The binder covers a mostly helical face of the tellurite resistance protein TerB from Alphaproteobacteria, where nonpolar side chains lie between charged residues and an adjoining loop.

Target sequence: MSTISHQTALVYTMVIVSAADRNMTDSEILTIGEIVRTLPVFRDYDRDLLPTAAADCAAMLGQDEGLEAVLGLIQEALPERLRETAYALACDVAAADESLGQEELRLLEIIRHRLDINRLHAAAIEKGAAARYAHA

Starting binder, a 76-residue minibinder: SDDDDDDDDERERELEEQLILMQLYVIAHFLNDPRISEEKRERLKRKFERAYEKYRELAGEEAAEEALEEFEEILQ

The two are predicted to dock like this:
Amino acid sequence: MSTISHQTALVYTMVIVSAADRNMTDSEILTIGEIVRTLPVFRDYDRDLLPTAAADCAAMLGQDEGLEAVLGLIQEALPERLRETAYALACDVAAADESLGQEELRLLEIIRHRLDINRLHAAAIEKGAAARYAHA
Amino acid sequence: SDDDDDDDDERERELEEQLILMQLYVIAHFLNDPRISEEKRERLKRKFERAYEKYRELAGEEAAEEALEEFEEILQ
């Protein structure tokens, strides 16, 4: 039974990326805030739900097989047309950090496969995020 | 100078408050992971404390105290 909205599923997607390196940086917080403030999919999102959604996600990640449980909820809640949106948000959060760790890269690969993202589309999404967060 | 800015400012402050509270919950769960190094744990504790002070300033003493009880439960 799906118990989360597609907006909550997008929040979970961003939270699991932050959890991959056991660090939720100020840069990641600012990026999540910009996403929630500006993206059309969050226009009618109740922002009071953010801490609750993050707490629920983090609690699940602490359980045995927690990542699989969270990914299952995300996959069940996302309409097909938002799967690439979810991947793009994951890439944005991953790119917000100064360093991209192996744990984040592996997680992005898992998300791409789980959401059945076309490989060429995923590469374009990854390149877009890299371009937006490039350093001079 | 503009009256419409009051609604945008309030929404931005509310979002900032919720983002910090989100950060606190997630860091508390990272601290609950026994596999992190002592160096990482100390960095996370200091980040938690600084974020908590900011949350208390934005959300007020009572909200911060209630949230602290939840964080202590996670950290135990």

All structures and outcomes here come from computation, and none from experiment. Each mutant is made from the current lead, initially the starting binder, and compared with it.

## Position 35

Problem: What is R35→W likely to do to binding?

Solution: Likely nothing, so the lead stays. The binder's loop residue R35 sits near the target's R22, another positive charge. Tryptophan removes that pairing but finds no lasting contact, suggesting that the repulsion costs little.

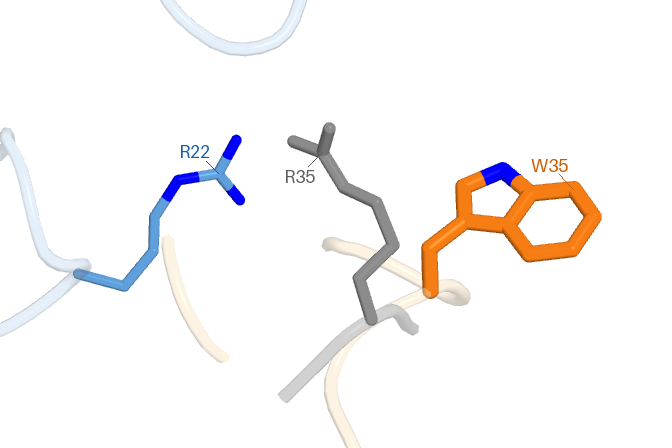
R35→W beside target R22, with the old side chain gray, the new one orange and target residues blue. The close-ups each come from a single predicted structure, whose polar contacts are dashed; the description keeps to bonds found in a majority of the models.

## Position 30

Problem: Is the F30→D mutant predicted to bind more or less avidly than the current lead?

Solution: Far less avidly, and it is dropped. F30, on the binder's first helix, rests against target A19, R22 and N23. With aspartate, no reliable binding arrangement emerges. A short, charged group probably cannot replace the ring's broad nonpolar surface, even near an arginine.

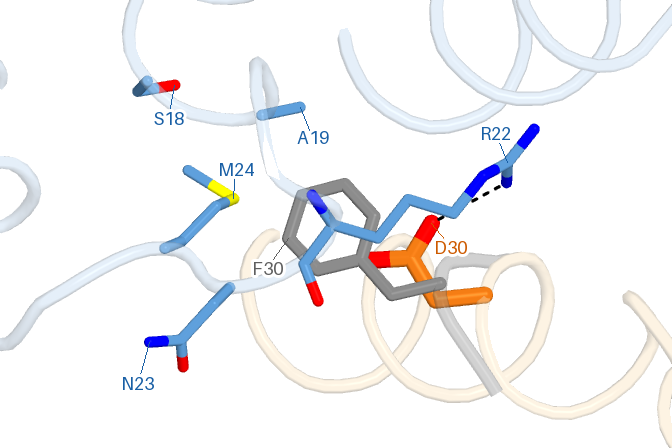
F30→D with target A19, R22, N23 and their neighbors.

## Position 11

Problem: Is R11→I likely to make the binder stickier?

Solution: No, likely less sticky, so R11 stays. Early in the first helix, it lies near the like-charged target R47. Isoleucine instead touches target D48 and P51, but the binder sits differently. That shift may outweigh any relief from repulsion.

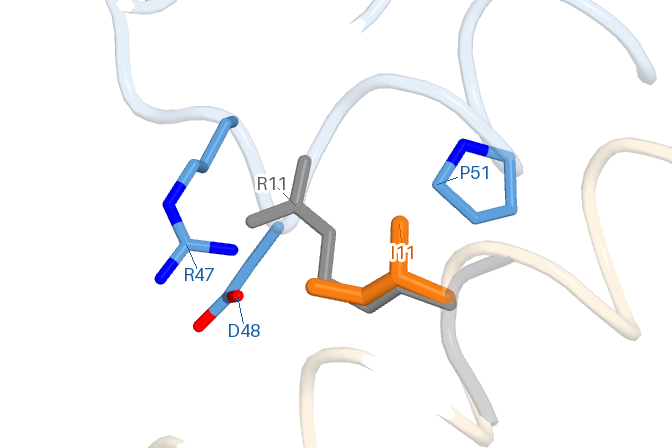
R11→I near target R47, D48 and P51, with the old binder overlaid on the new pose.

## Position 21

Problem: Is L21→F worth pursuing?

Solution: No, it is predicted to bind far worse. Both side chains meet target P51 from the first helix. Binder Q18 gains a hydrogen bond to target D48, but binder Q23 loses its bond to the target's M24 backbone, and binder F30 loses touch with target N23. The larger ring may disturb how the helix sits.

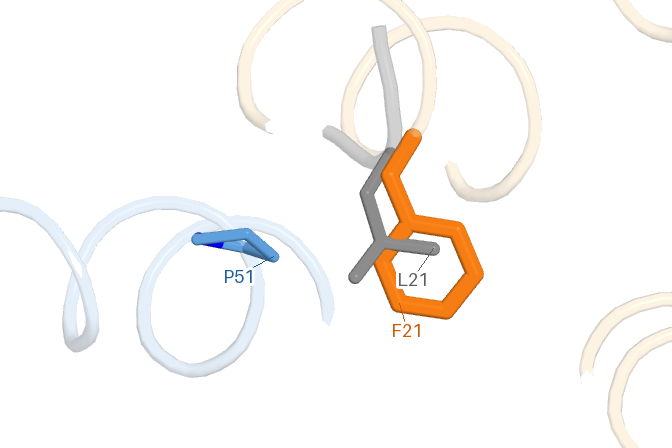
L21→F against target P51.

## Position 22

Problem: Up, down or flat: how does M22→Q affect predicted binding?

Solution: Sharply down, so the lead holds. M22, midway along the first helix, nestles among target I32, L50, P51 and A54. The glutamine mutant has no convincing bound pose, probably because its amide is poorly suited to these greasy surroundings.

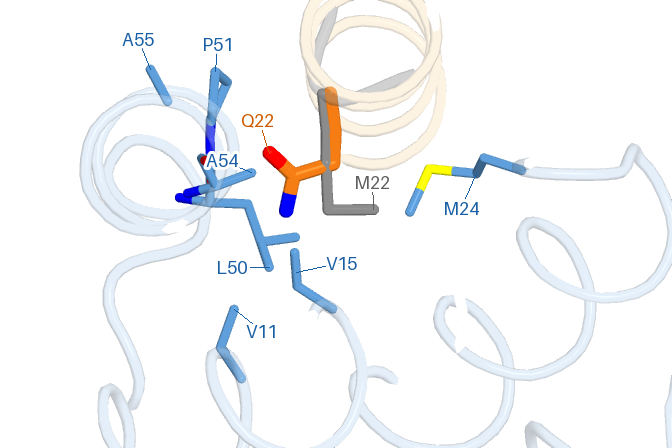
M22→Q overlaid on the earlier design's pose, among target residues including L50, P51 and A54.

## Position 22 again

Problem: Is M22→L a predicted upgrade?

Solution: No, more of a sidegrade, and methionine stays. Leucine keeps target L50 and A54, exchanging I32 and P51 for M24. Set beside the glutamine result, this suggests that nonpolar character matters more here than exact shape.

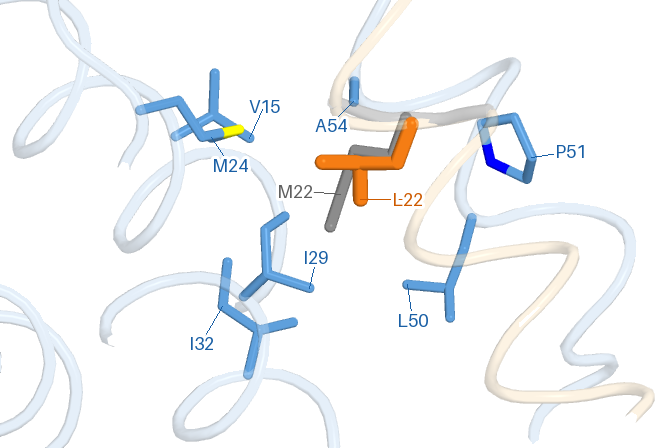
M22→L among target residues including M24, I32, L50, P51 and A54.

## Position 26

Problem: What is V26→I likely to do to binding?

Solution: Likely very little, leaving the lead unchanged. On the first helix, isoleucine keeps valine's contacts with target M24 and A54 and also reaches V15. Elsewhere, hydrogen bonds are traded and binder L19 leaves target I29, so gains and losses may cancel.

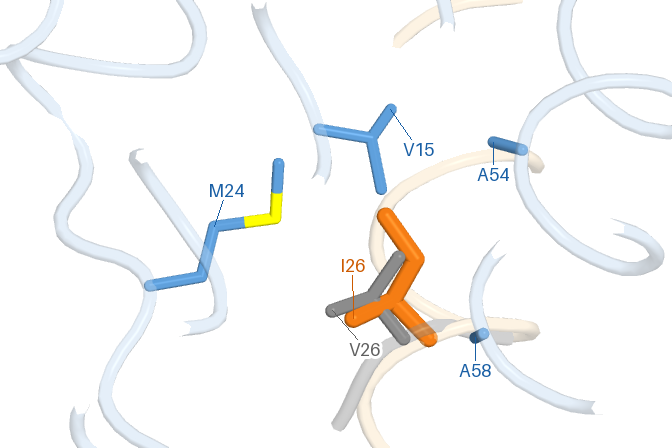
V26→I with target V15, M24, A54 and A58.

## Position 30 again

Problem: Should the F30→H mutant bind more or less avidly than the current lead?

Solution: Less avidly, by prediction, so F30 remains. Histidine still lies against target R22 but gives up A19 and N23. Its smaller, more polar ring seems a partial substitute, costing less than aspartate does.

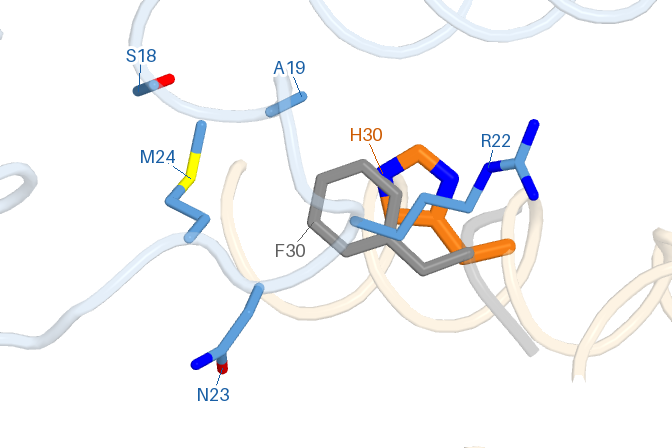
F30→H with target A19, R22, N23 and their neighbors.

## Position 15

Problem: Is L15→A likely to make the binder stickier?

Solution: No, likely less sticky, and it is set aside. From the first helix, L15 covers target G33, R37 and R47. Alanine keeps none of these contacts, apparently being too short, and the salt bridge between binder E12 and target R37 also disappears.

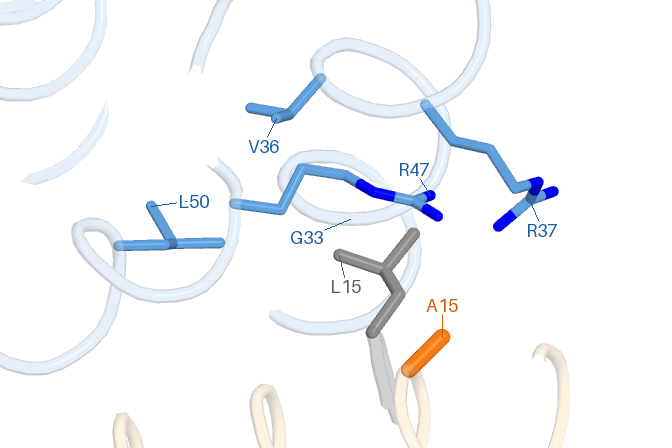
L15→A facing target G33, R37, R47 and nearby residues.

## Positions 19 and 23

Problem: Is L19→Q + Q23→K worth pursuing?

Solution: No, it is expected to bind worse. Both replacements lie on the first helix. Glutamine at 19 keeps target I29 and G33 but loses I32. Lysine at 23 turns a hydrogen bond with target D26 into a salt bridge and still touches I29, but surrenders the packing and backbone hydrogen bond with target M24. Binder E12 also loses its bridge to target R37. Neither replacement can be blamed alone.

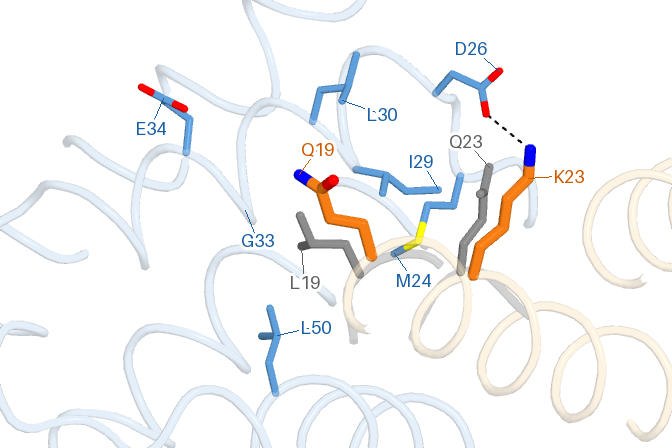
L19→Q + Q23→K near target residues including M24, D26, I29 and G33.

## Position 71

Problem: Up, down or flat: how does F71→L affect predicted binding?

Solution: Up, and this mutant becomes the current lead. The position is on the binder's third helix, where neither side chain keeps any contact with the target. The contacts do not explain the gain, though the binder's own packing might.

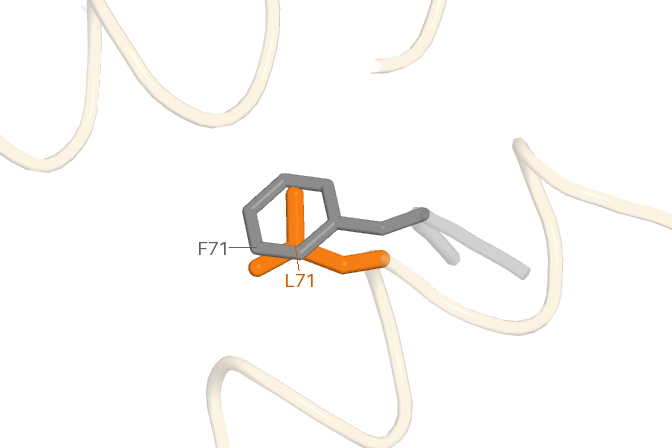
F71→L, with no target residue near enough to draw.

## Positions 15 and 17

Problem: Is L15→Y + E17→A a predicted upgrade?

Solution: Yes, an upgrade, and both replacements carry forward. Tyrosine retains leucine's contacts with target G33, R37 and R47 and adds a hydrogen bond to the G33 backbone. Position 17, on the same helix, stays clear of the target. Binder M22 gains target I29, while binder L19 loses target I32. Tyrosine is a plausible contributor, but this mutant cannot separate the pair.

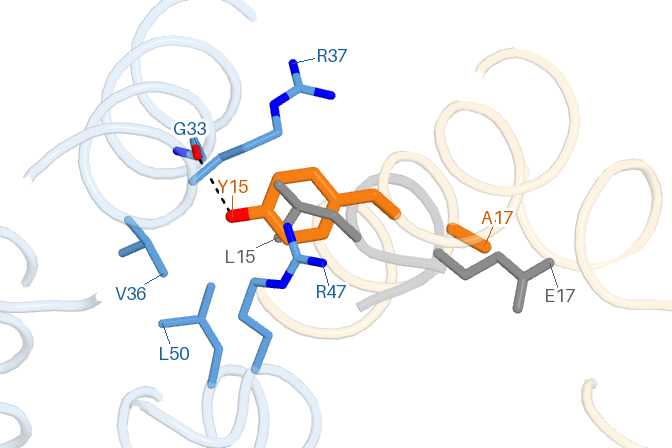
L15→Y + E17→A, with target residues including G33, R37 and R47.

## Position 47

Problem: What is K47→R in the binder likely to do to binding?

Solution: Likely nothing, so lysine stays. From the second helix, it hydrogen-bonds to target N23. Arginine keeps that bond, touches target T25 and forms a salt bridge with target D26. The additions bring no clear benefit, perhaps because water competes for these polar groups.

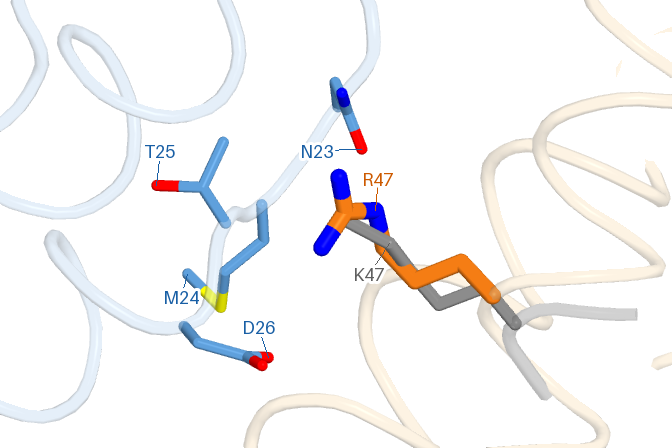
Binder K47→R beside target N23, M24, T25 and D26.

## Position 15 again

Problem: Is the Y15→L mutant predicted to bind more or less avidly than the current lead?

Solution: Less avidly, so tyrosine is kept. Leucine still meets target R37 and R47 but loses both the packing and the hydrogen bond at G33. Because binder A17 remains, this comparison isolates a benefit from tyrosine, probably through its reach and hydroxyl group.

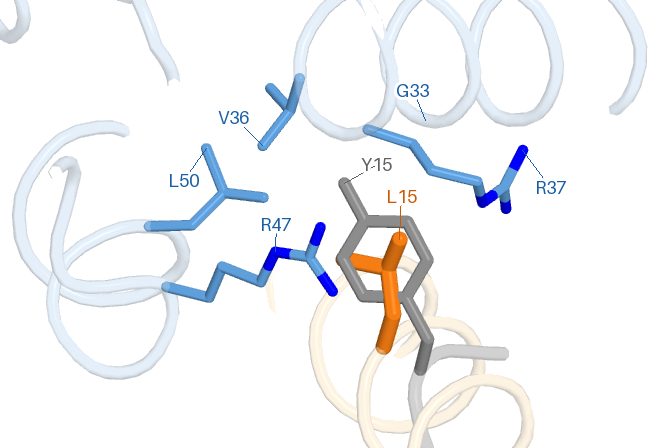
Y15→L with target G33, R37, R47 and nearby residues.

## Positions 15 and 19

Problem: Is Y15→K + L19→G likely to make the binder stickier?

Solution: No, likely far less sticky, and it is discarded. The tyrosine's hold on target G33, R37 and R47 and the leucine's on I29 and G33 give way to an uncertain pose. Lysine brings positive charge toward arginines, while glycine removes a side chain and may loosen the helix. Either or both could be responsible.

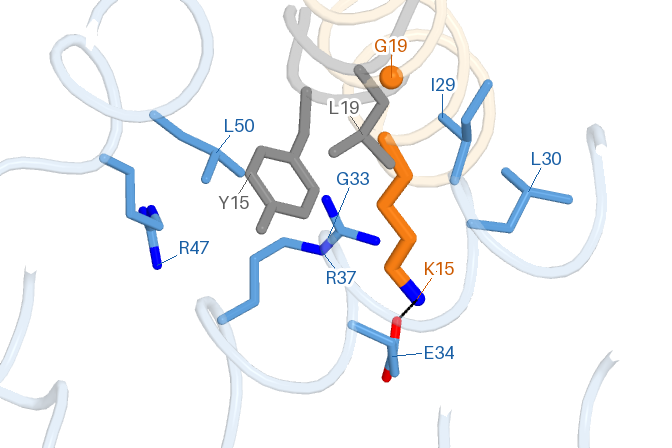
Y15→K + L19→G near target residues including I29, G33, R37 and R47.

## Position 25

Problem: Is Y25→L worth pursuing?

Solution: Yes, it is predicted to bind better and becomes the current lead. Both side chains lie against target P51 and A55 from the first helix. The unchanged partners leave the gain unexplained, though a compact aliphatic group may fit these small nonpolar residues better.

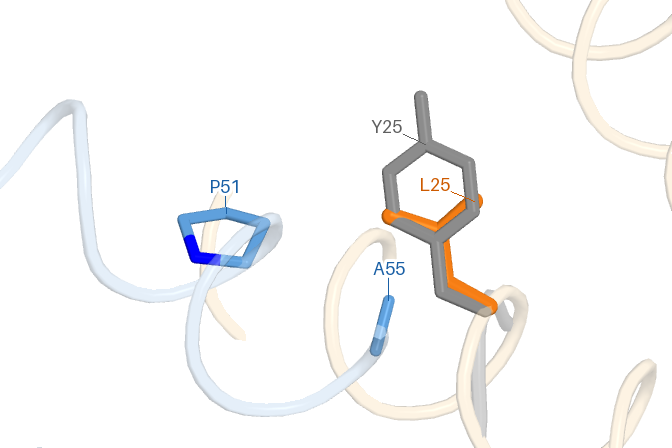
Y25→L against target P51 and A55.

## The resulting design

The best design overall carries L15→Y + E17→A + Y25→L + F71→L. It has a confidently modelled interface and is predicted to bind far better than the starting binder.

Final binder: SDDDDDDDDEREREYEAQLILMQLLVIAHFLNDPRISEEKRERLKRKFERAYEKYRELAGEEAAEEALEELEEILQ

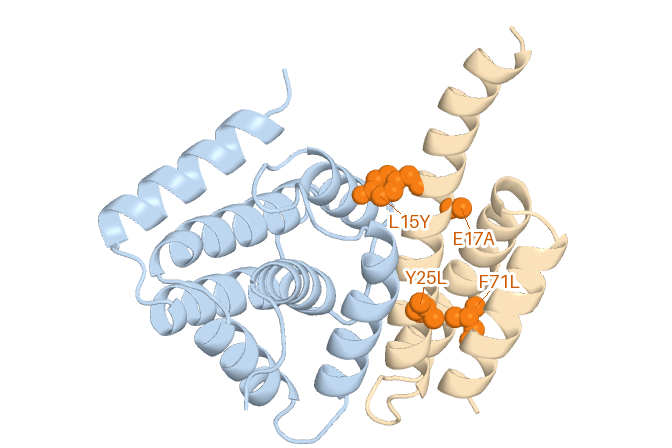
The whole final complex, with the target pale blue, the binder pale orange and side chains that differ from the start as orange spheres.

## What this target wants

The predictions favor a binder whose first helix presents a largely nonpolar face. Binder position 22 needs a hydrophobic side chain, methionine or leucine, against target L50 and A54. Position 30 favors phenylalanine over target A19, R22 and N23. Position 15 favors tyrosine, which spans target R37 and R47 and hydrogen-bonds to the G33 backbone. Leucine is preferred to the aromatic rings tried at binder positions 21 and 25, beside target P51, while 26 accepts valine or isoleucine. Binder L19 and Q23, over target I29, are best kept, although they are only tested in paired replacements. Away from the interface, leucine is favored at 71.

The predictions argue against the polar or charged replacements tried at binder positions 22 and 30, and against shortening 15. Removing a like-charge pairing at binder position 11 or 35, or adding a salt bridge at 47, brings no predicted gain.